Side-chain swaps in a minibinder against fructose-bisphosphatase

The target was fructose-bisphosphatase from Bilateria, possibly a single domain of it: MCAGYALYGSATMVVLSLGQGVNGFMYDPAVGEFLLTERNMRIKPRGKIYSINEGYDMFWDDATREYVNNKKRPKDGTSPYGARYIGSMVADVHRTICYGGIFMYPATSEAPKGKLRLMYEGNPMAYIMEQACGAATDGHRRILVIVPENIHKKCSVFMGSKEDVADVMELYKKYSS

The starting minibinder was: GDIVIRLDPDGLIVMFSDEELKELKELIKENKDKAYVAFAKKVAKSADDDDDDDDKKERKMKAIESILQALKKLLNS

This is the structural model for those sequences.
């Protein structure tokens, strides 16, 4: 299995996994080649950034809403998380791998099945997250274990640092009981 | 095997099976130019979209070439 992404910003990056970790490459214009610049990329177990389109917060379910509120107004005396949302999945996921934290694109009342496609967005990025020692869930199970009915299947997406993703999963369990 | 491709505003996401990876590895060993052509054809078929314009096609091909170059470096290291 191979998954990867290309990212075009101020620099051009490629990130790849062949199932033995995650490596990053940067294009060097002076050489005219991609150079291996990040060997064995690993996301830290807990970050301090949450990432979600807050413009749709009125349509979030209870678990998502409580998760975000906990990061904005933590009850345990810790500092609140920073908010970052670029609006390009490749860019938001790449930042999440590099700095830690969680990227979220949940199902909402407006899109109850989710908006991201399991086969085209979910699976490739979930593979990369797990290979980088992160996690990826739809709230209830690992994204990589979901068996799609067809290629158009959509899903909720929560991925990033293991501990941050685990917090989301605990809230989904809370609201399932 | 299946190749999955998604064009994003700032990039491209790709995934392919072990079968596709084995085939690509063999093509790279046989002939570098043939590997690029064969892979680009498979990616173009898998990435067919209803609304492809010339600008999107160019971005797809640039992203595919970028991924192929990096993949070749990774497989040769």
């Amino acid at each position: 299995m191979c998954a990867g992404y290309a990212l075009y910003g101020s620099a051009t990056m490629v990130v790849l996994s062949l199932g033995q970790g995650v490596n990053g490459f940067m294009y060097d214009p002076a050489v005219g080649e991609f150079l291996l610049t990040e060997r064995n990329m690993r996301i830290k177990p807990r970050g301090k950034i949450y990432s979600i389109n807050e413009g749709y917060d009125m349509f979030w379910d209870d678990a998502t809403r409580e998760y975000v509120n906990n990061k904005k107004r933590p009850k345990d005396g810790t500092s609140p998380y920073g908010a970052r949302y670029i609006g390009s999945m490749v860019a938001d996921v790449h930042r999440t791998i590099c700095y830690g934290g969680i990227f979220m694109y949940p199902a909402t009342s407006e899109a109850p099945k989710g908006k991201l496609r399991l086969m085209y967005e979910g699976n490739p990025m979930a593979y990369i997250m797990e290979q980088a020692c992160g996690a990826a869930t739809d709230g209830h199970r690992r994204i990589l274990v979901i068996v799609p009915e067809n290629i158009h299947k959509k899903c909720s997406v929560f991925m990033g640092s293991k501990e941050d993703v685990a917090d989301v999963m605990e809230l989904y369990k809370k609201y399932s009981s | 095997g299946d190749i999955v491709i998604r064009l994003d505003p700032d990039g491209l996401i790709v995934m392919f099976s072990d079968e596709e990876l084995k085939e690509l590895k063999e093509l790279i060993k046989e002939n570098k130019d043939k590997a690029y052509v064969a892979f680009a054809k498979k990616v173009a078929k898998s990435a067919d979209d209803d609304d492809d314009d010339d600008d999107k096609k160019e971005r797809k091909m640039k992203a595919i070439e970028s991924i192929l170059q990096a993949l070749k470096k990774l497989l040769n290291s």

All structures and binding changes described here were computational predictions, not experimental observations.

1. The predicted effect on affinity of swapping Leu12 to Glu and Val14 to Ala was severely detrimental. In the starting parent, these second-strand residues made backbone hydrogen bonds to target Ala6 and Gly4, respectively. The mutant could not be placed reliably on the target. A new charge and a poorer strand former may have undermined the pairing, though the two effects could not be separated.

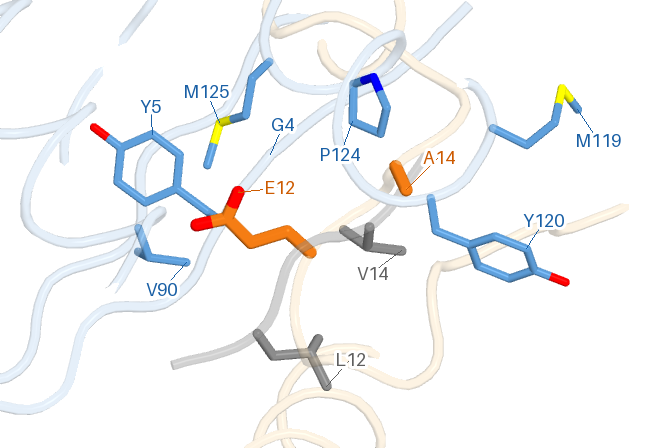
Leu12 to Glu and Val14 to Ala laid onto the parent's pose, with old side chains gray, new ones orange and target residues, including Gly4, Tyr5 and Val90, blue. Only one of the repeated predictions is pictured each time, with dashes for its possible hydrogen bonds; the text counts only contacts that most of the models share.

2. With Leu75 to Phe, predicted binding came out about equal to the parent's. Near the end of the binder's third helix, the leucine had rested against target Leu18. The ring only grazed that residue, and binder Leu71 lost its own contact with it, so the extra bulk apparently bought nothing. Leu75 stayed.

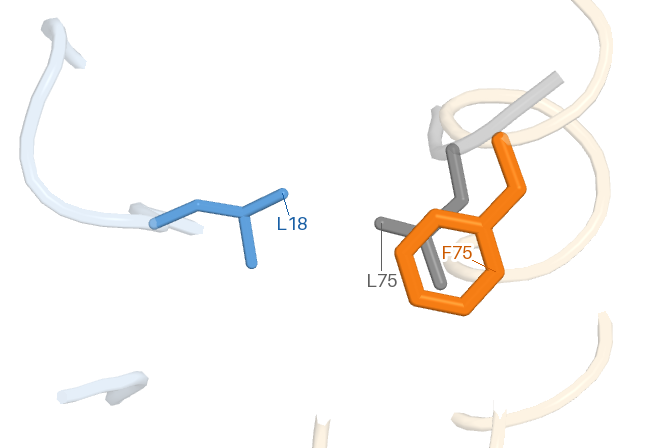
Leu75 to Phe beside target Leu18.

3. Phe16 to Met was tried, and modelled binding held steady. Both residues, in the second strand, paired with the backbone of target Cys2 and packed against it. A flexible hydrophobic chain seemed to serve as well as a ring here, and the parent was unchanged.

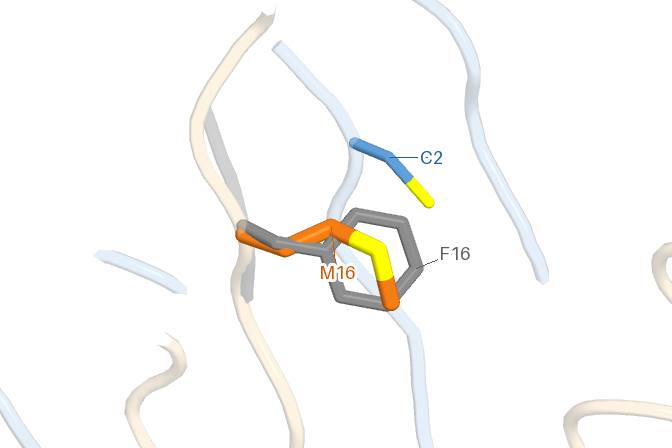
Phe16 to Met beside target Cys2.

4. The expected effect on affinity of Asp8 to Tyr was beneficial. In the first strand, the aspartate had hydrogen-bonded to target Ser88 and lain against Val90. The tyrosine gave up Ser88, kept Val90 and formed a hydrogen bond to target Glu121. An uncharged ring probably suited the valine, and the nearby acid, better than a carboxylate did. Elsewhere, binder Leu12 gained packing with target Ala6, while binder Ala63 let go of target Tyr8. This mutant became the parent.

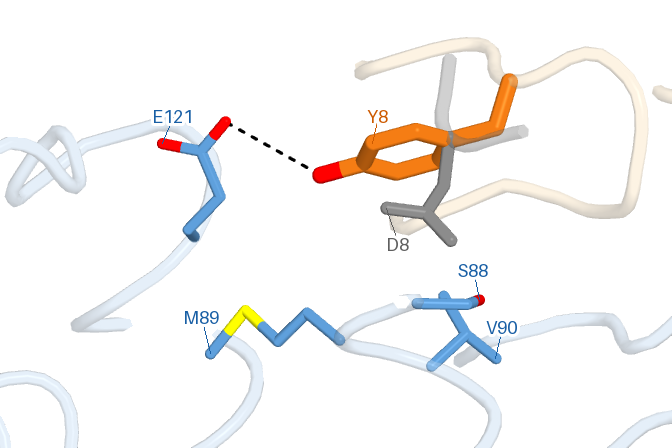
Asp8 to Tyr with target Ser88, Met89, Val90 and Glu121.

5. With Leu12 to Lys, computed binding came out far weaker than the parent's. The leucine had packed against target Tyr5 and Ala6 while pairing with the Ala6 backbone, and with lysine no convincing complex emerged. Mutants carrying either charge here had now fared badly, suggesting that this strand position needed a nonpolar side chain. The swap was dropped.

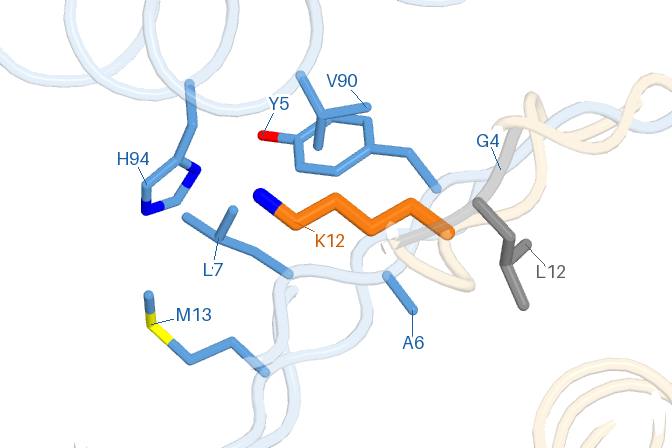
Leu12 to Lys laid onto the parent's pose, near target Tyr5, Ala6 and Leu7.

6. Ile13 to His was tried, and predicted binding dropped sharply. From the second strand, the isoleucine had sat among target Val90, Glu121, Pro124 and Met125. Histidine lost Val90 but touched target Tyr5 and hydrogen-bonded to the backbone of target Tyr120, while binder Tyr8 lost its bond to Glu121. The new bond presumably could not repay the cost of putting a polar ring in a largely hydrophobic site. Ile13 was retained.

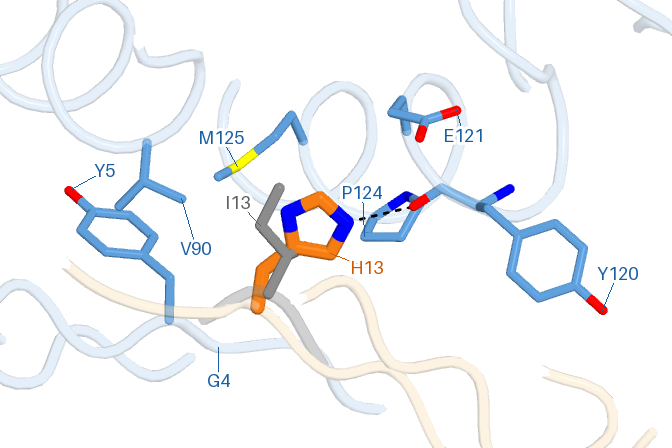
Ile13 to His among target Tyr5, Val90, Tyr120, Glu121, Pro124 and Met125.

7. The modelled effect on affinity of Ser66 to Thr was favorable. In the third helix, the serine had hydrogen-bonded to target Tyr8 and touched target Phe34. Threonine kept only the Phe34 contact, but binder Ala70 and Lys73 now leaned on that ring too, with Ala70 leaving target Phe25. The added methyl group may have helped seat the helix against Phe34. The swap joined Asp8 to Tyr in the parent.

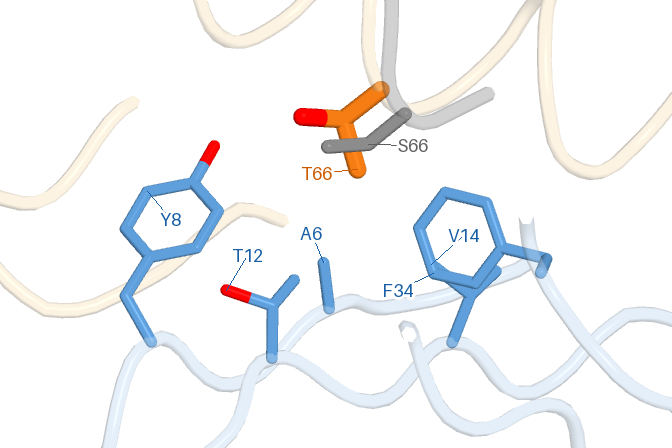
Ser66 to Thr with target Tyr8, Thr12, Val14 and Phe34.

8. With Gly11 to Tyr and Leu74 to His, predicted binding came out much weaker than the parent's. The second-strand glycine had only skimmed target Ala6, Leu7 and Tyr8, whereas tyrosine pressed on Leu7 and Val90. On the third helix, Leu74 had covered target Leu16, Leu18, Asn23 and Phe25, and histidine kept just Leu18. The binder shifted, and its Arg6 lost a salt bridge to target Glu121. Crowding at the strand, poorer helix packing or both could have been responsible, and neither swap was kept.

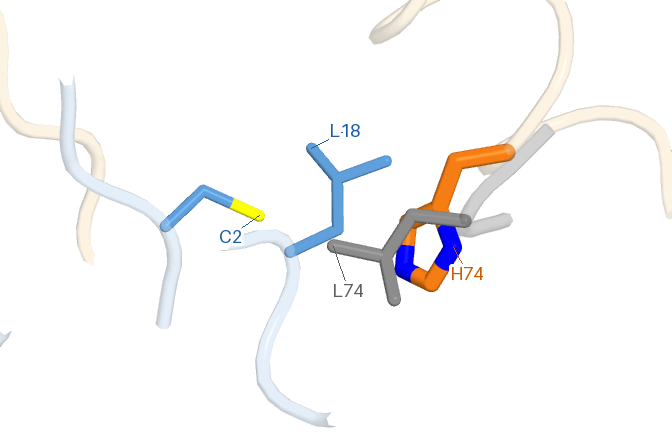
Leu74 to His near target Cys2 and Leu18, with the parent laid onto the mutant's pose.

9. Asp10 to Leu was tried, and computed binding fell steeply. This residue, in the loop between the binder's strands, kept its backbone bond to target Tyr8, but leucine could not replace the aspartate's hydrogen bond to target Ser88. Binder Asp48 also lost a salt bridge to target Arg117 and packing with Tyr120. Aspartate often suits tight turns, so it may have shaped the loop as well as anchoring it, and it stayed in the parent.

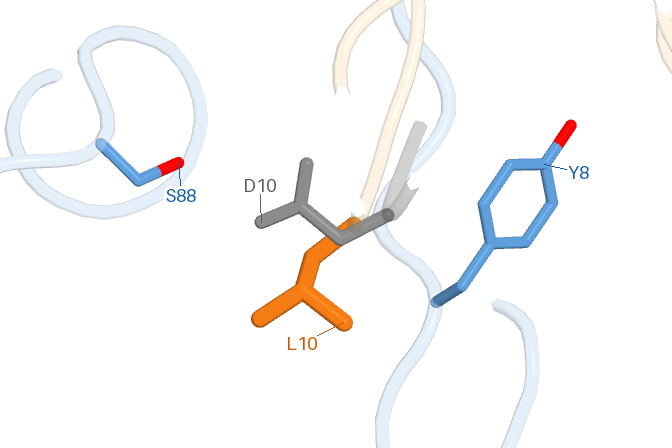
Asp10 to Leu with target Tyr8 and Ser88.

10. The predicted effect on affinity of Lys73 to Val with Leu75 to Lys, both in the third helix, was detrimental. Valine preserved the packing against target Phe25 and Phe34 and added Leu35, but forfeited the salt bridge to target Glu33. Lys75 found no stable partner where leucine had brushed target Leu18, and binder Leu74 came off target Leu16. The cost could not be assigned to either swap, and both were discarded.

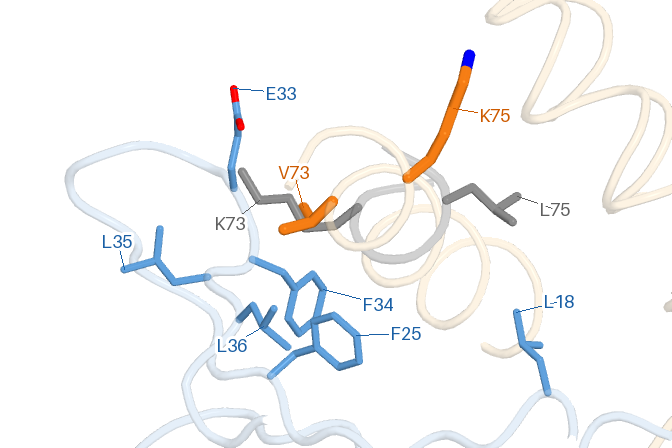
Lys73 to Val and Leu75 to Lys with target Leu18, Phe25, Glu33, Phe34 and Leu35.

11. With Leu71 to Tyr and Leu74 to Gln, modelled binding came out far below the parent's. On the third helix, Tyr71 kept target Leu18 and added Leu16. Gln74 hydrogen-bonded to target Asn23 and stayed on Phe25, but left both target leucines, and binder Leu21 also lost Leu18. As in mutant 8, a polar residue at 74 may have covered this greasy patch poorly, although a second swap again clouded the reading. The parent stood.

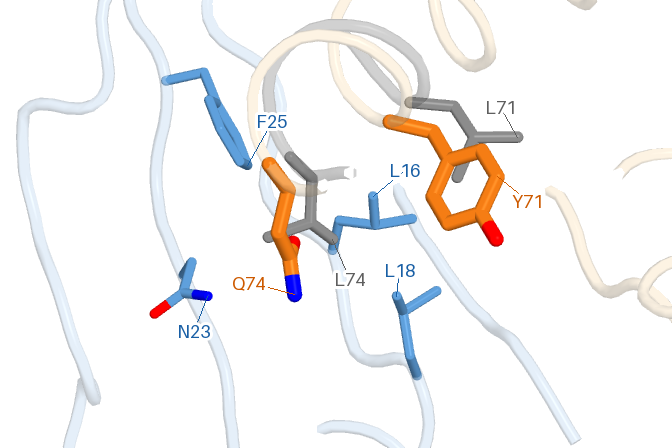
Leu71 to Tyr and Leu74 to Gln with target Leu16, Leu18, Asn23 and Phe25.

12. Lys73 to His was tried, and expected binding dropped a long way. The lysine had lain across target Phe25 and Phe34 with its charge paired to Glu33, whereas histidine made no lasting contact. The earlier valine mutant had kept the packing and suffered less, hinting that the lysine's hydrocarbon stem mattered, and not merely its charge. Lys73 remained.

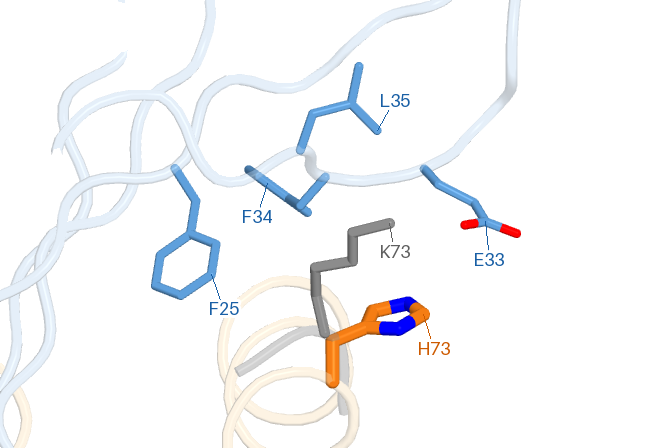
Lys73 to His with target Phe25, Glu33, Phe34 and Leu35.

13. For Val14 to Ile, essentially no effect on affinity was predicted. Isoleucine reproduced the valine's backbone hydrogen bond and packing with target Gly4. Both are beta-branched and comfortable in a strand, and the extra carbon found no new partner, so the tie made chemical sense. The parent kept valine.

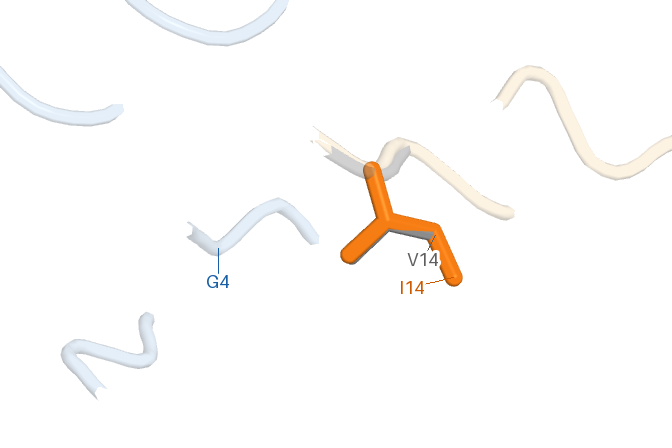
Val14 to Ile beside target Gly4.

14. With Gly11 to Leu and Met15 to Ile, computed binding came out far weaker than the parent's. In the second strand, Met15 had stretched across target Met1, Asn123, Pro124 and Tyr127, while Gly11 lay lightly against the target. The mutant had no dependable binding geometry from which to read new contacts. Bulk at 11 or a shorter, branched chain at 15 might have spoiled the fit, and neither was carried forward.

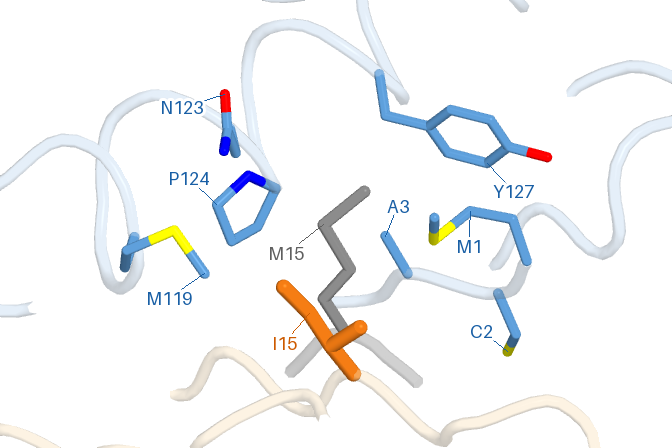
Met15 to Ile with target Met1, Asn123, Pro124 and Tyr127.

15. Ile13 to Met was tried, and predicted binding stayed about level. Methionine held on to target Val90, Pro124 and Met125 and traded Glu121 for Met89. Set beside the histidine mutant, this suggested that the site accepted a different shape as long as the side chain remained hydrophobic. The parent kept isoleucine.

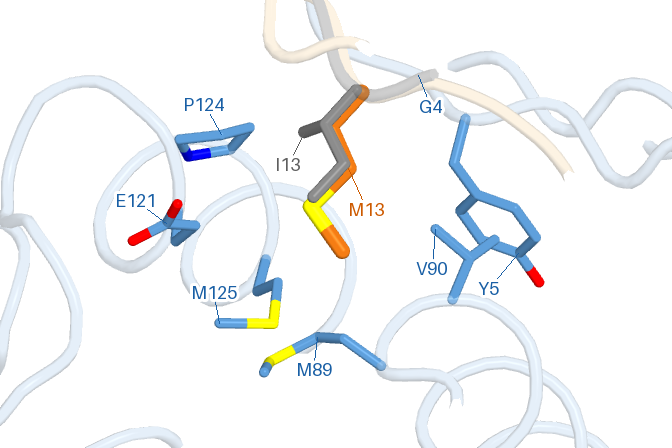
Ile13 to Met among target Met89, Val90, Glu121, Pro124 and Met125.

16. The computed effect on affinity of Arg6 to Lys with Leu74 to Tyr was beneficial. In the first strand, lysine behaved as arginine had, forming a salt bridge to target Glu121 while sitting near the like charge of target Arg117. Tyr74 packed against target Leu18, Asn23 and Phe25 but no longer Leu16, and binder Lys73 lost its bridge to target Glu33. These contacts did not explain the gain, and neither swap could be credited alone. Both passed into the parent.

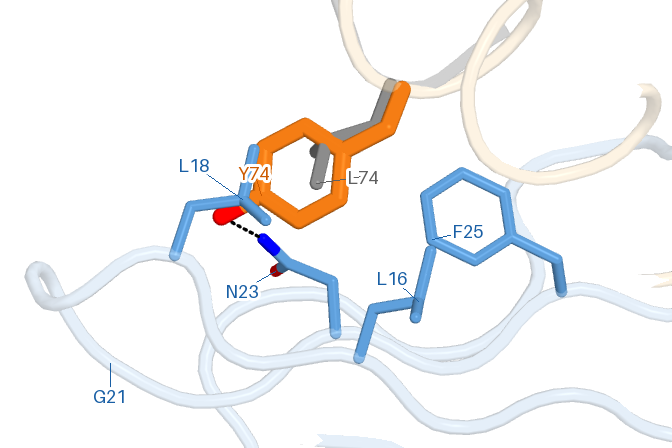
Leu74 to Tyr with target Leu16, Leu18, Gly21, Asn23 and Phe25.

17. With Gly11 to Met and Phe16 to Trp, modelled binding came out much weaker than the parent's. Gly11 had sat just against target Ala6, Leu7 and Tyr8, and Phe16 had paired with target Cys2, but the mutant's position on the target was left uncertain. Every mutant that enlarged Gly11 had fared badly, which pointed to a lack of room there, although the bulky tryptophan could also have contributed. Both swaps were dropped.

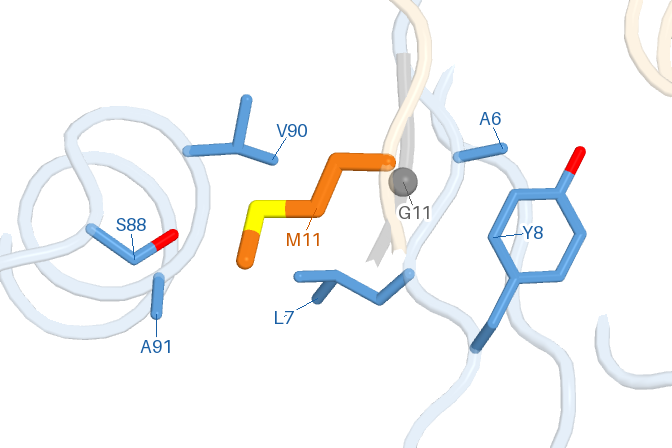
Gly11 to Met with target Ala6, Leu7, Tyr8, Ser88 and Val90.

18. Ala47 to Met was tried, and predicted binding held steady. From a binder loop, the alanine had made only glancing contact with target Tyr120 and His152, and methionine settled on nothing. The position was probably too peripheral for this swap to matter, and the parent was unchanged.

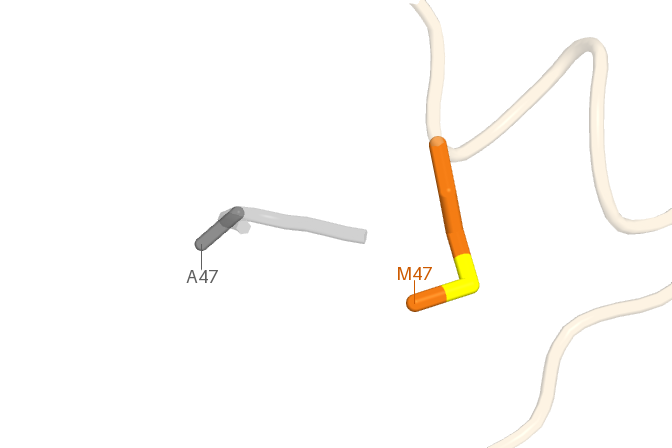
Ala47 to Met, with the parent laid onto the mutant's pose.

The best design overall was mutant 16, which carried Arg6 to Lys, Asp8 to Tyr, Ser66 to Thr and Leu74 to Tyr. It was predicted to bind far better than the starting design, with a confidently modelled interface. Its sequence was: GDIVIKLYPDGLIVMFSDEELKELKELIKENKDKAYVAFAKKVAKSADDDDDDDDKKERKMKAIETILQALKKYLNS

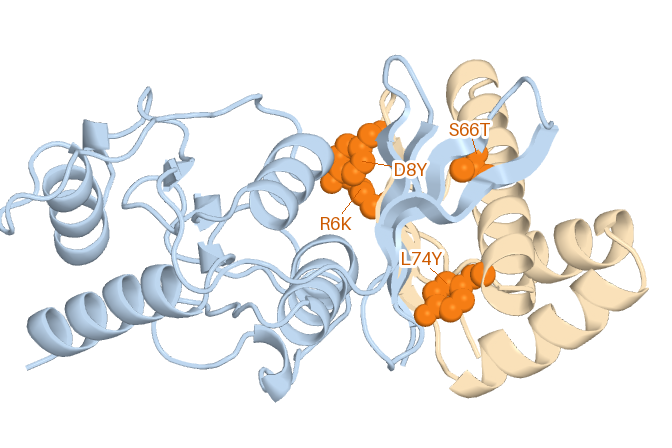
The whole final complex, with the target pale blue, the binder pale orange and the side chains that differ from the start as orange spheres.

Against this target, the predictions favored a binder whose residues 10, 12, 14 and 16 paired backbone to backbone with target Tyr8, Ala6, Gly4 and Cys2. They favored hydrophobic side chains from 12 to 16, with 13 set among target Val90, Pro124 and Met125 and Met15 reaching target Tyr127. Methionine at 13 or 16 and isoleucine at 14 were tolerated without gain. Nearby, they preferred aspartate at 10, bonded to target Ser88, and tyrosine over aspartate at 8, against target Val90, although that tyrosine's bond to Glu121 was absent from the final complex. Either arginine or lysine at 6 paired with target Glu121.

Along the third helix, the predictions favored covering target Leu18, Phe25 and Phe34, with threonine at 66, the long lysine chain at 73, and leucine or tyrosine at 74. The Lys73 salt bridge appeared dispensable, since the best design lacked it. The changes most clearly disfavored were a charge at 12, histidine at 13 or 73, and leucine at 10. Large residues in place of Gly11, and histidine or glutamine at 74, also looked worth avoiding, though that evidence came only from paired swaps.